# Side chains at the interface of a minibinder and a NifU domain

The target was the NIF system FeS cluster assembly NifU C-terminal domain-containing protein from Bacteroidota.

Target sequence: MQLSEKVENIIATKIRPLLNSHGGDIVLMEVSGKDIKVRLMGACSSCPSAQKTMEDIIESTFRQELGSDLGQISLWNSVSNELIAIARNILKN

Starting minibinder sequence: SFSWKGLSRMQKRLMIRVYLEEVEEVERLVKSPRERERQIRMLRRRMKKIAGDEFDEVVEEVLQ

Here is the predicted structure of the unmutated complex.
Amino acid sequence: MQLSEKVENIIATKIRPLLNSHGGDIVLMEVSGKDIKVRLMGACSSCPSAQKTMEDIIESTFRQELGSDLGQISLWNSVSNELIAIARNILKN
Amino acid sequence: SFSWKGLSRMQKRLMIRVYLEEVEEVERLVKSPRERERQIRMLRRRMKKIAGDEFDEVVEEVLQ
């Protein structure tokens, strides 16, 4: 709960405005211990090079603001389910 | 087409998390220690074939 409030504030004040200026958005999906899962939406979620840059900015912003309070960050977007399916297929074969 | 090198660091960690979750499932479900070790080794080999030299580093990042 305390981490989730910090994450929502970081999203609202530092991340969402940047993403909105590029036609994107972000939501907090889940907090588990120190780990967070967020979803990237809109134009940023479907362009590989823009997505890669935005993901780097998002992670670095969370790391800078949260320090040792942050464990792992997972970013989910339109590509995330495809990557999961690819990984599962690799592991079967 | 899929390319590991083209993935962001977060995307690489997502794929490694899937691998680690499969390892955990084998640990929970496979009763024979020998078969469990064999299946975990196979999972590691398959994912390392894709992740290459970055495999150990990204696994460490996910486990931190």

Every structure and every change in binding described here came from computation, not measurement.

## Along the target's C-terminal helix

The first trial changed binder valine 18 to lysine, and per the model, binding moved downward relative to the starting design. Val18, in helix 1, had rested against target Ile84 and Ala87. The variant could not be placed reliably, but a long, charged side chain probably suited this nonpolar patch poorly. The starting design remained the parent, the design on which the next replacement was made.

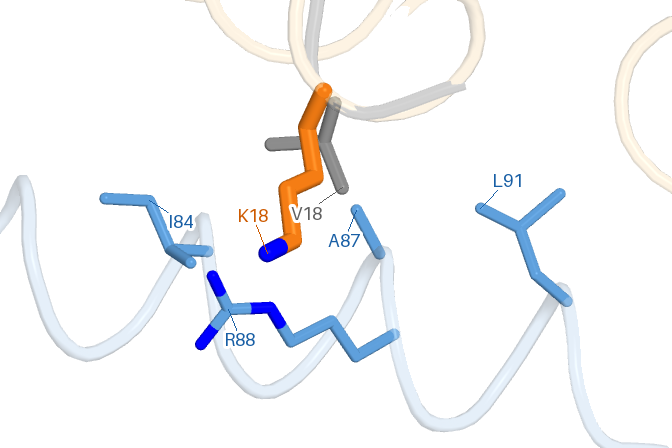
Binder valine 18 (gray) to lysine (orange), overlaid on the parent's pose, with target Ile84, Ala87, Arg88 and Leu91 in blue. In every panel, a dashed line is a polar contact in that particular model; some don't hold up in repeat predictions, and the text doesn't count them.

For the leucine 43 to isoleucine variant, predicted affinity fell relative to the parent. Leu43, in binder helix 2, had touched target Leu91, and the variant's position was uncertain. Isoleucine is just as large and also nonpolar, but branches closer to the backbone, which suggested that shape mattered here.

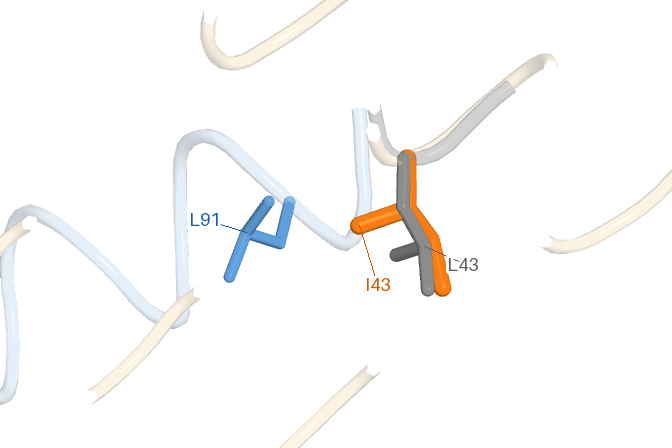
Leucine 43 to isoleucine, overlaid on the parent's pose beside target Leu91.

Changing isoleucine 50 to proline together with valine 62 to leucine appeared to improve modelled binding. Pro50 kept helix 2's contact with target Ile90, while Leu62 in helix 3 only grazed target Gln72, as valine had. Binder Met47 also gained a contact with target Ile90, perhaps because helix 2 settled more snugly. Neither replacement could be credited alone, and both were carried forward.

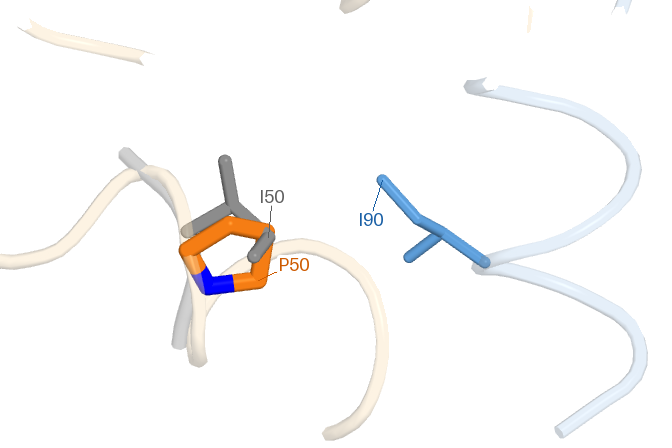
Isoleucine 50 to proline, beside target Ile90.

With leucine 14 to glutamate, computed binding came out weaker than for the parent. Leu14, in binder helix 1, had nestled among target Trp76, Ser80 and Ile84, whereas glutamate made no lasting contact. Burying a carboxylate without a partner is costly, which likely explained the loss.

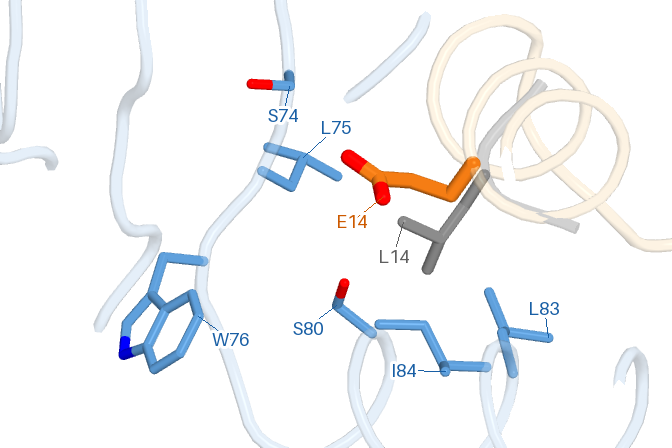
Leucine 14 to glutamate, with target residues including Trp76, Ser80 and Ile84.

When it came to leucine 43 to asparagine, predicted binding got far worse. The parent's leucine had met target Leu91, and no dependable arrangement emerged for the variant. Taken with the isoleucine result, this suggested that the position needed both leucine's shape and its nonpolar character.

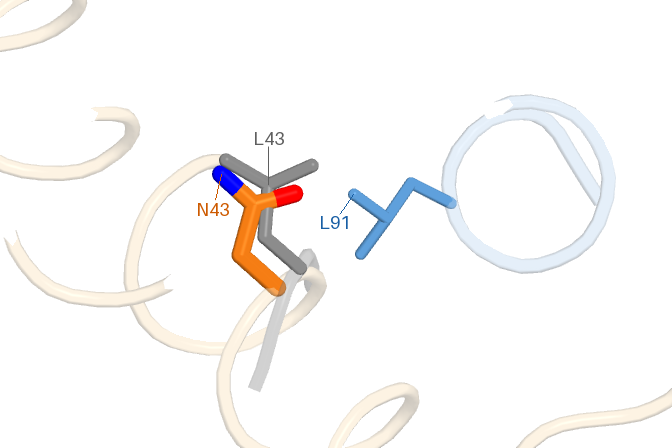
Leucine 43 to asparagine, overlaid on the parent's pose beside target Leu91.

The next trial paired leucine 14 to glutamate with methionine 15 to phenylalanine, and modelled binding moved downward. In the parent, Leu14 had contacted target Trp76, Ser80 and Ile84, and its neighbor Met15 had lain across target Leu83, Ile86 and Ala87. The variant's contacts were too uncertain to interpret. Glutamate had already been unfavorable alone, so the phenylalanine's effect remained unclear.

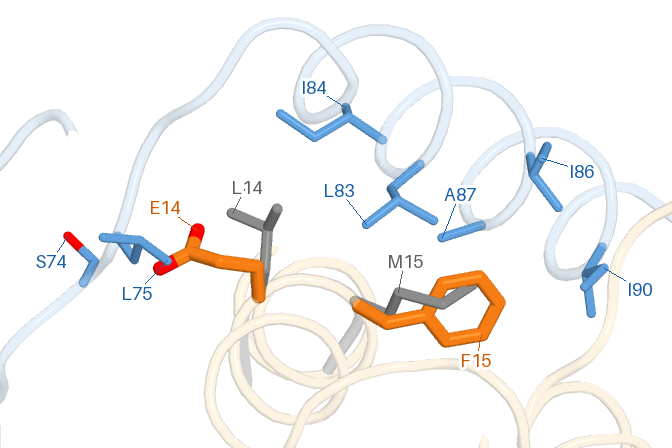
Leucine 14 to glutamate and methionine 15 to phenylalanine, with target residues including Leu83, Ile84, Ile86 and Ala87.

## Binder helix 3 and the start of helix 1

For the glutamate 61 to isoleucine variant, predicted affinity rose. This helix 3 position hydrogen-bonded to target Gln72 through its backbone, and the bond survived the change of side chain. Elsewhere, binder Arg9 gained salt bridges with target Asp56 and Glu59. These charge pairs may have supplied the improvement, though how the replacement encouraged them was unclear. Ile61 became part of the parent.

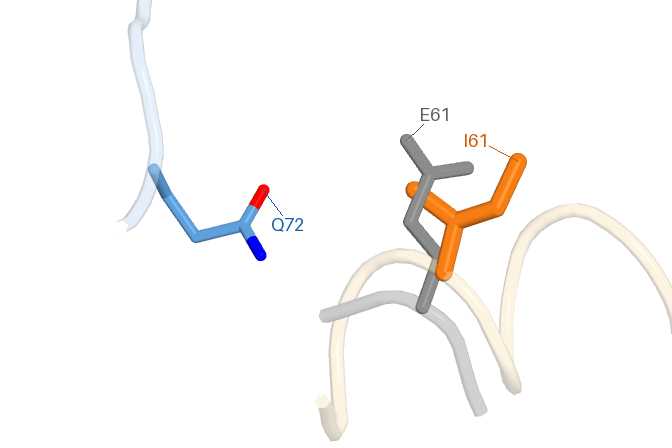
Glutamate 61 to isoleucine, beside target Gln72.

Changing arginine 13 to alanine along with leucine 62 to isoleucine appeared to impair computed binding severely. Binder Arg13, in helix 1, had formed a salt bridge with target Glu59, despite lying near the like charge of target Arg63. Neither new residue held a contact, so that bridge and the faint touch on target Gln72 disappeared. Binder Arg9 also lost target Asp56, and binder Leu14 lost target Trp76. Removing the arginine was a plausible cause, but the trial did not separate the two replacements.

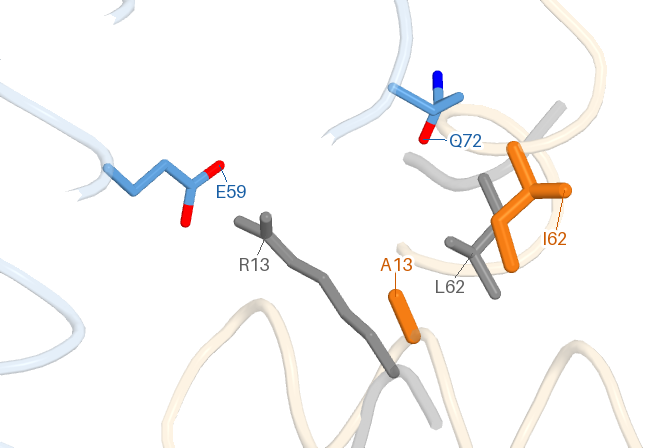
Arginine 13 to alanine and leucine 62 to isoleucine, with target Glu59 and Gln72.

With leucine 14 to glutamate, now made in the parent carrying Ile61, predicted binding came out far weaker. Leucine's contacts with target Trp76, Ser80 and Ile84 gave way to a glancing touch on target Val79, and binder Leu7 parted from target Leu83. The charge seemed to disturb packing beyond its own site.

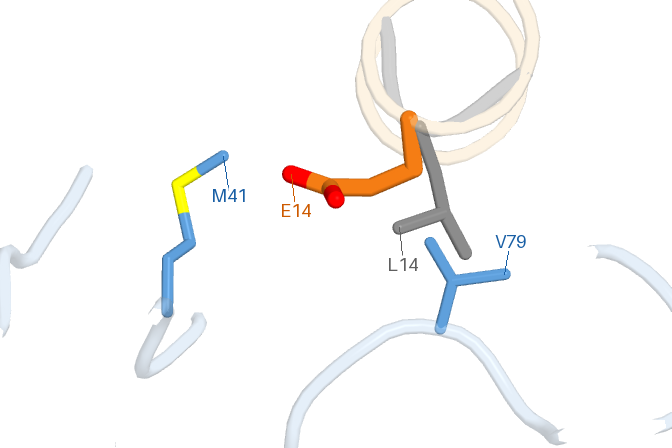
Leucine 14 to glutamate, with the parent overlaid on the variant's pose near target Met41 and Val79.

## The interface rim and the scaffold behind it

As for isoleucine 40 to lysine, modelled binding got worse. Neither residue at this helix 2 position made a sustained contact with the target. Yet the binder shifted, losing the hydrogen bond from its Ser8 to target Glu55 and the bridges from its Arg9 to target Asp56 and Glu59. Ile40 may have supported the fold that positioned those residues.

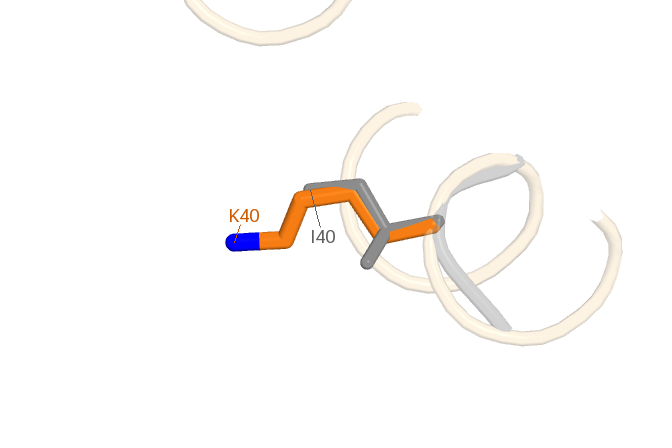
Isoleucine 40 to lysine, with the parent overlaid on the variant's pose and no target residue close enough to draw.

After the change of serine 8 to tyrosine, binding moved sharply downward in the model. Ser8, in the loop before binder helix 1, had leaned on target Lys52 and hydrogen-bonded to target Glu55. The variant had no trustworthy placement. Tyrosine also carries a hydroxyl, but its bulky ring probably could not fit where serine had.

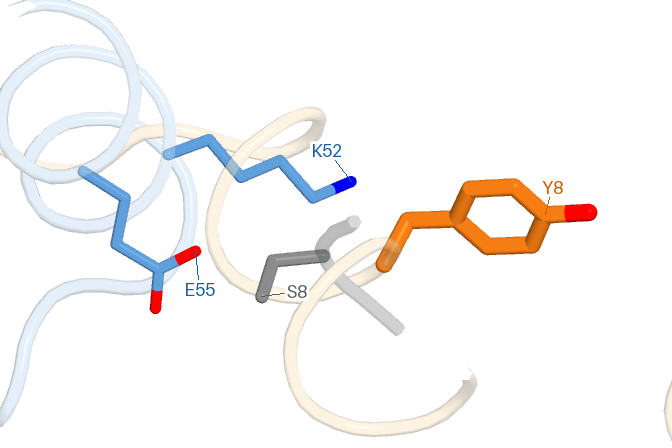
Serine 8 to tyrosine, overlaid on the parent's pose with target Lys52 and Glu55.

For the leucine 29 to threonine variant, computed affinity rose relative to the parent. Neither side chain at this helix 1 position engaged the target consistently, so the contacts did not explain the gain. Thr29 was carried forward.

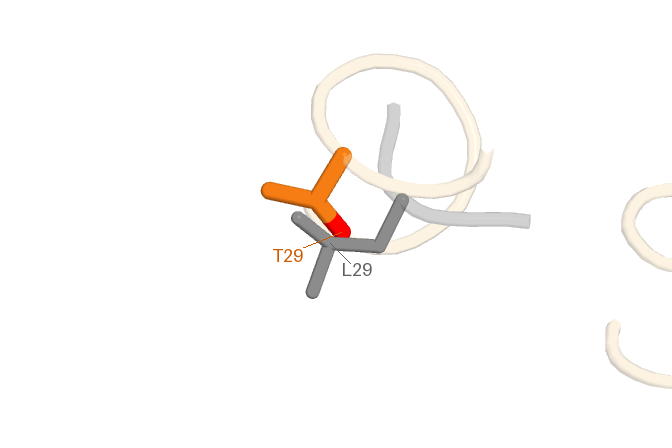
Leucine 29 to threonine, with no target residue close enough to draw.

Changing proline 50 to phenylalanine appeared to impair predicted binding. The new ring still met target Ile90, and binder Phe2 and Leu14 gained contacts with target Leu83, but binder Arg46 lost its contact with target Ile90. The larger side chain may have crowded that part of helix 2, outweighing the contacts added elsewhere.

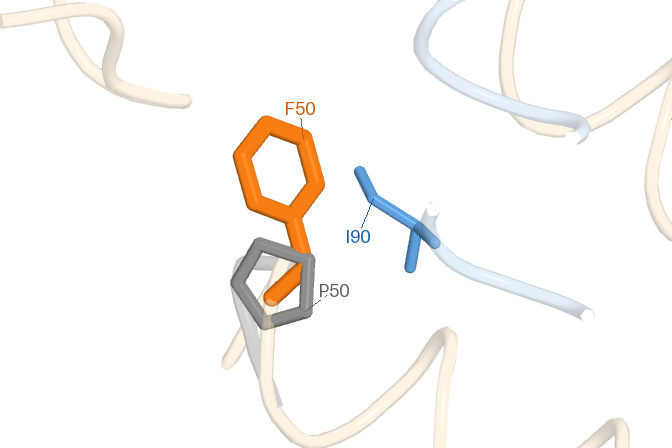
Proline 50 to phenylalanine, beside target Ile90.

## The surface from target Leu83 to Leu91

With glutamine 11 to phenylalanine and valine 18 to phenylalanine, modelled binding came out far weaker than for the parent. In binder helix 1, Gln11 had lain against target Leu83, and Val18 against target Ile84 and Ala87. The variant could not be positioned with any certainty. Excess bulk at position 18 would also fit the earlier lysine result, but either ring could have been responsible.

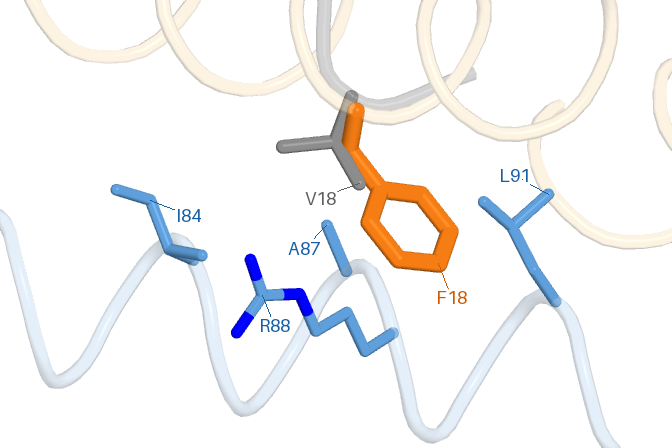
Valine 18 to phenylalanine, overlaid on the parent's pose with target Ile84, Ala87, Arg88 and Leu91.

When it came to methionine 47 to glycine, predicted binding got much worse. Binder Met47 had spanned target Ala87, Ile90 and Leu91, and the variant yielded no reliable complex. Glycine has no side chain and favors helices poorly, so it probably both removed packing and loosened helix 2.

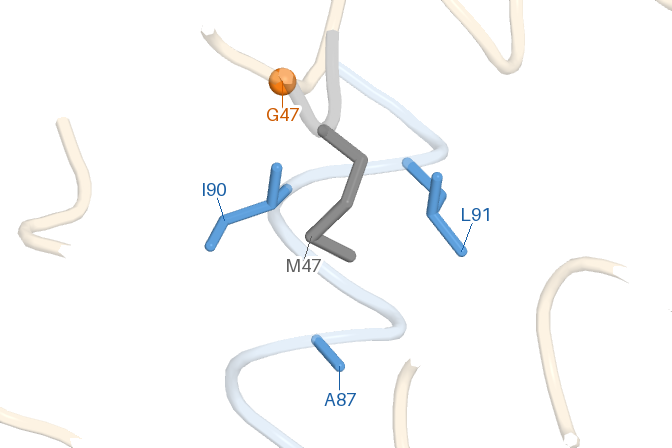
Methionine 47 to glycine, overlaid on the parent's pose with target Ala87, Ile90 and Leu91.

Per the model, binding after the change of leucine 14 to arginine moved steeply downward. Leucine had occupied the patch formed by target Trp76, Ser80 and Ile84, while the arginine variant's placement remained unresolved. Both charges had now fared badly here, pointing to a need for a nonpolar side chain.

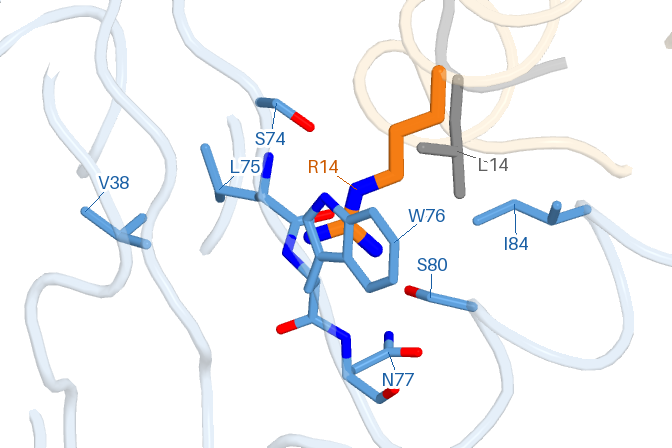
Leucine 14 to arginine, overlaid on the parent's pose with target residues including Trp76, Ser80 and Ile84.

For the glutamate 22 to methionine variant, predicted affinity fell. In binder helix 1, methionine kept glutamate's contact with target Leu91 and added one with target Arg88, while binder Arg13 no longer sat close to target Arg63. These changes looked favorable and did not account for the outcome.

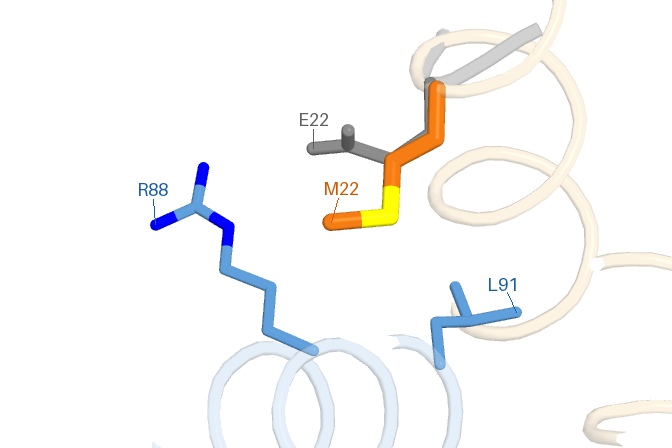
Glutamate 22 to methionine, with target Arg88 and Leu91.

## The interface as a whole

The best design combined leucine 29 to threonine, isoleucine 50 to proline, glutamate 61 to isoleucine and valine 62 to leucine. It was predicted to bind far better than the starting design, and its interface was modelled with confidence.

Final minibinder sequence: SFSWKGLSRMQKRLMIRVYLEEVEEVERTVKSPRERERQIRMLRRRMKKPAGDEFDEVVEILLQ

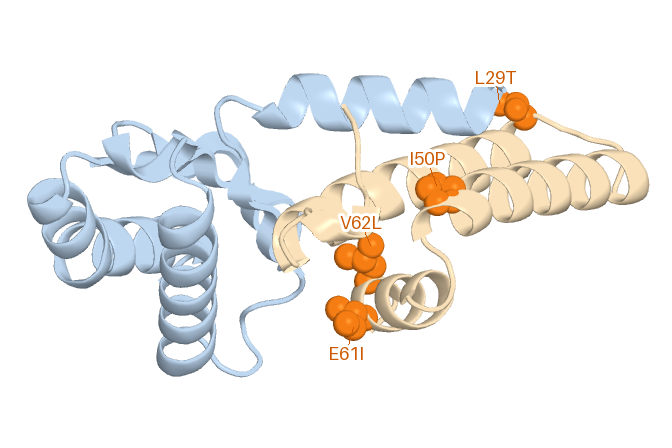
The final complex, with the target in pale blue, the binder in pale orange and the side chains that differ from the start as orange spheres.

The predictions favored a binder with a closely fitting nonpolar face against the target's C-terminal helix. That meant leucine at binder position 14 for target Trp76, Ser80 and Ile84, a compact valine at 18 for target Ile84 and Ala87, leucine at 43 for target Leu91, and a long methionine at 47 across target Ala87, Ile90 and Leu91. At the target's acidic patch of Glu55, Asp56 and Glu59, the favored designs offered a small hydrogen-bonding Ser8 and positively charged Arg9 and Arg13. The predicted gains came from the binder's margins and scaffold: Pro50 with Leu62, Ile61 and Thr29.

In the binder, the predictions argued against charge at positions 14, 18 and 40, aromatic bulk at 8 and 50 or at 11 and 18 together, isoleucine or asparagine at 43, glycine at 47, methionine in place of Glu22, and the pairing of Ala13 with Ile62.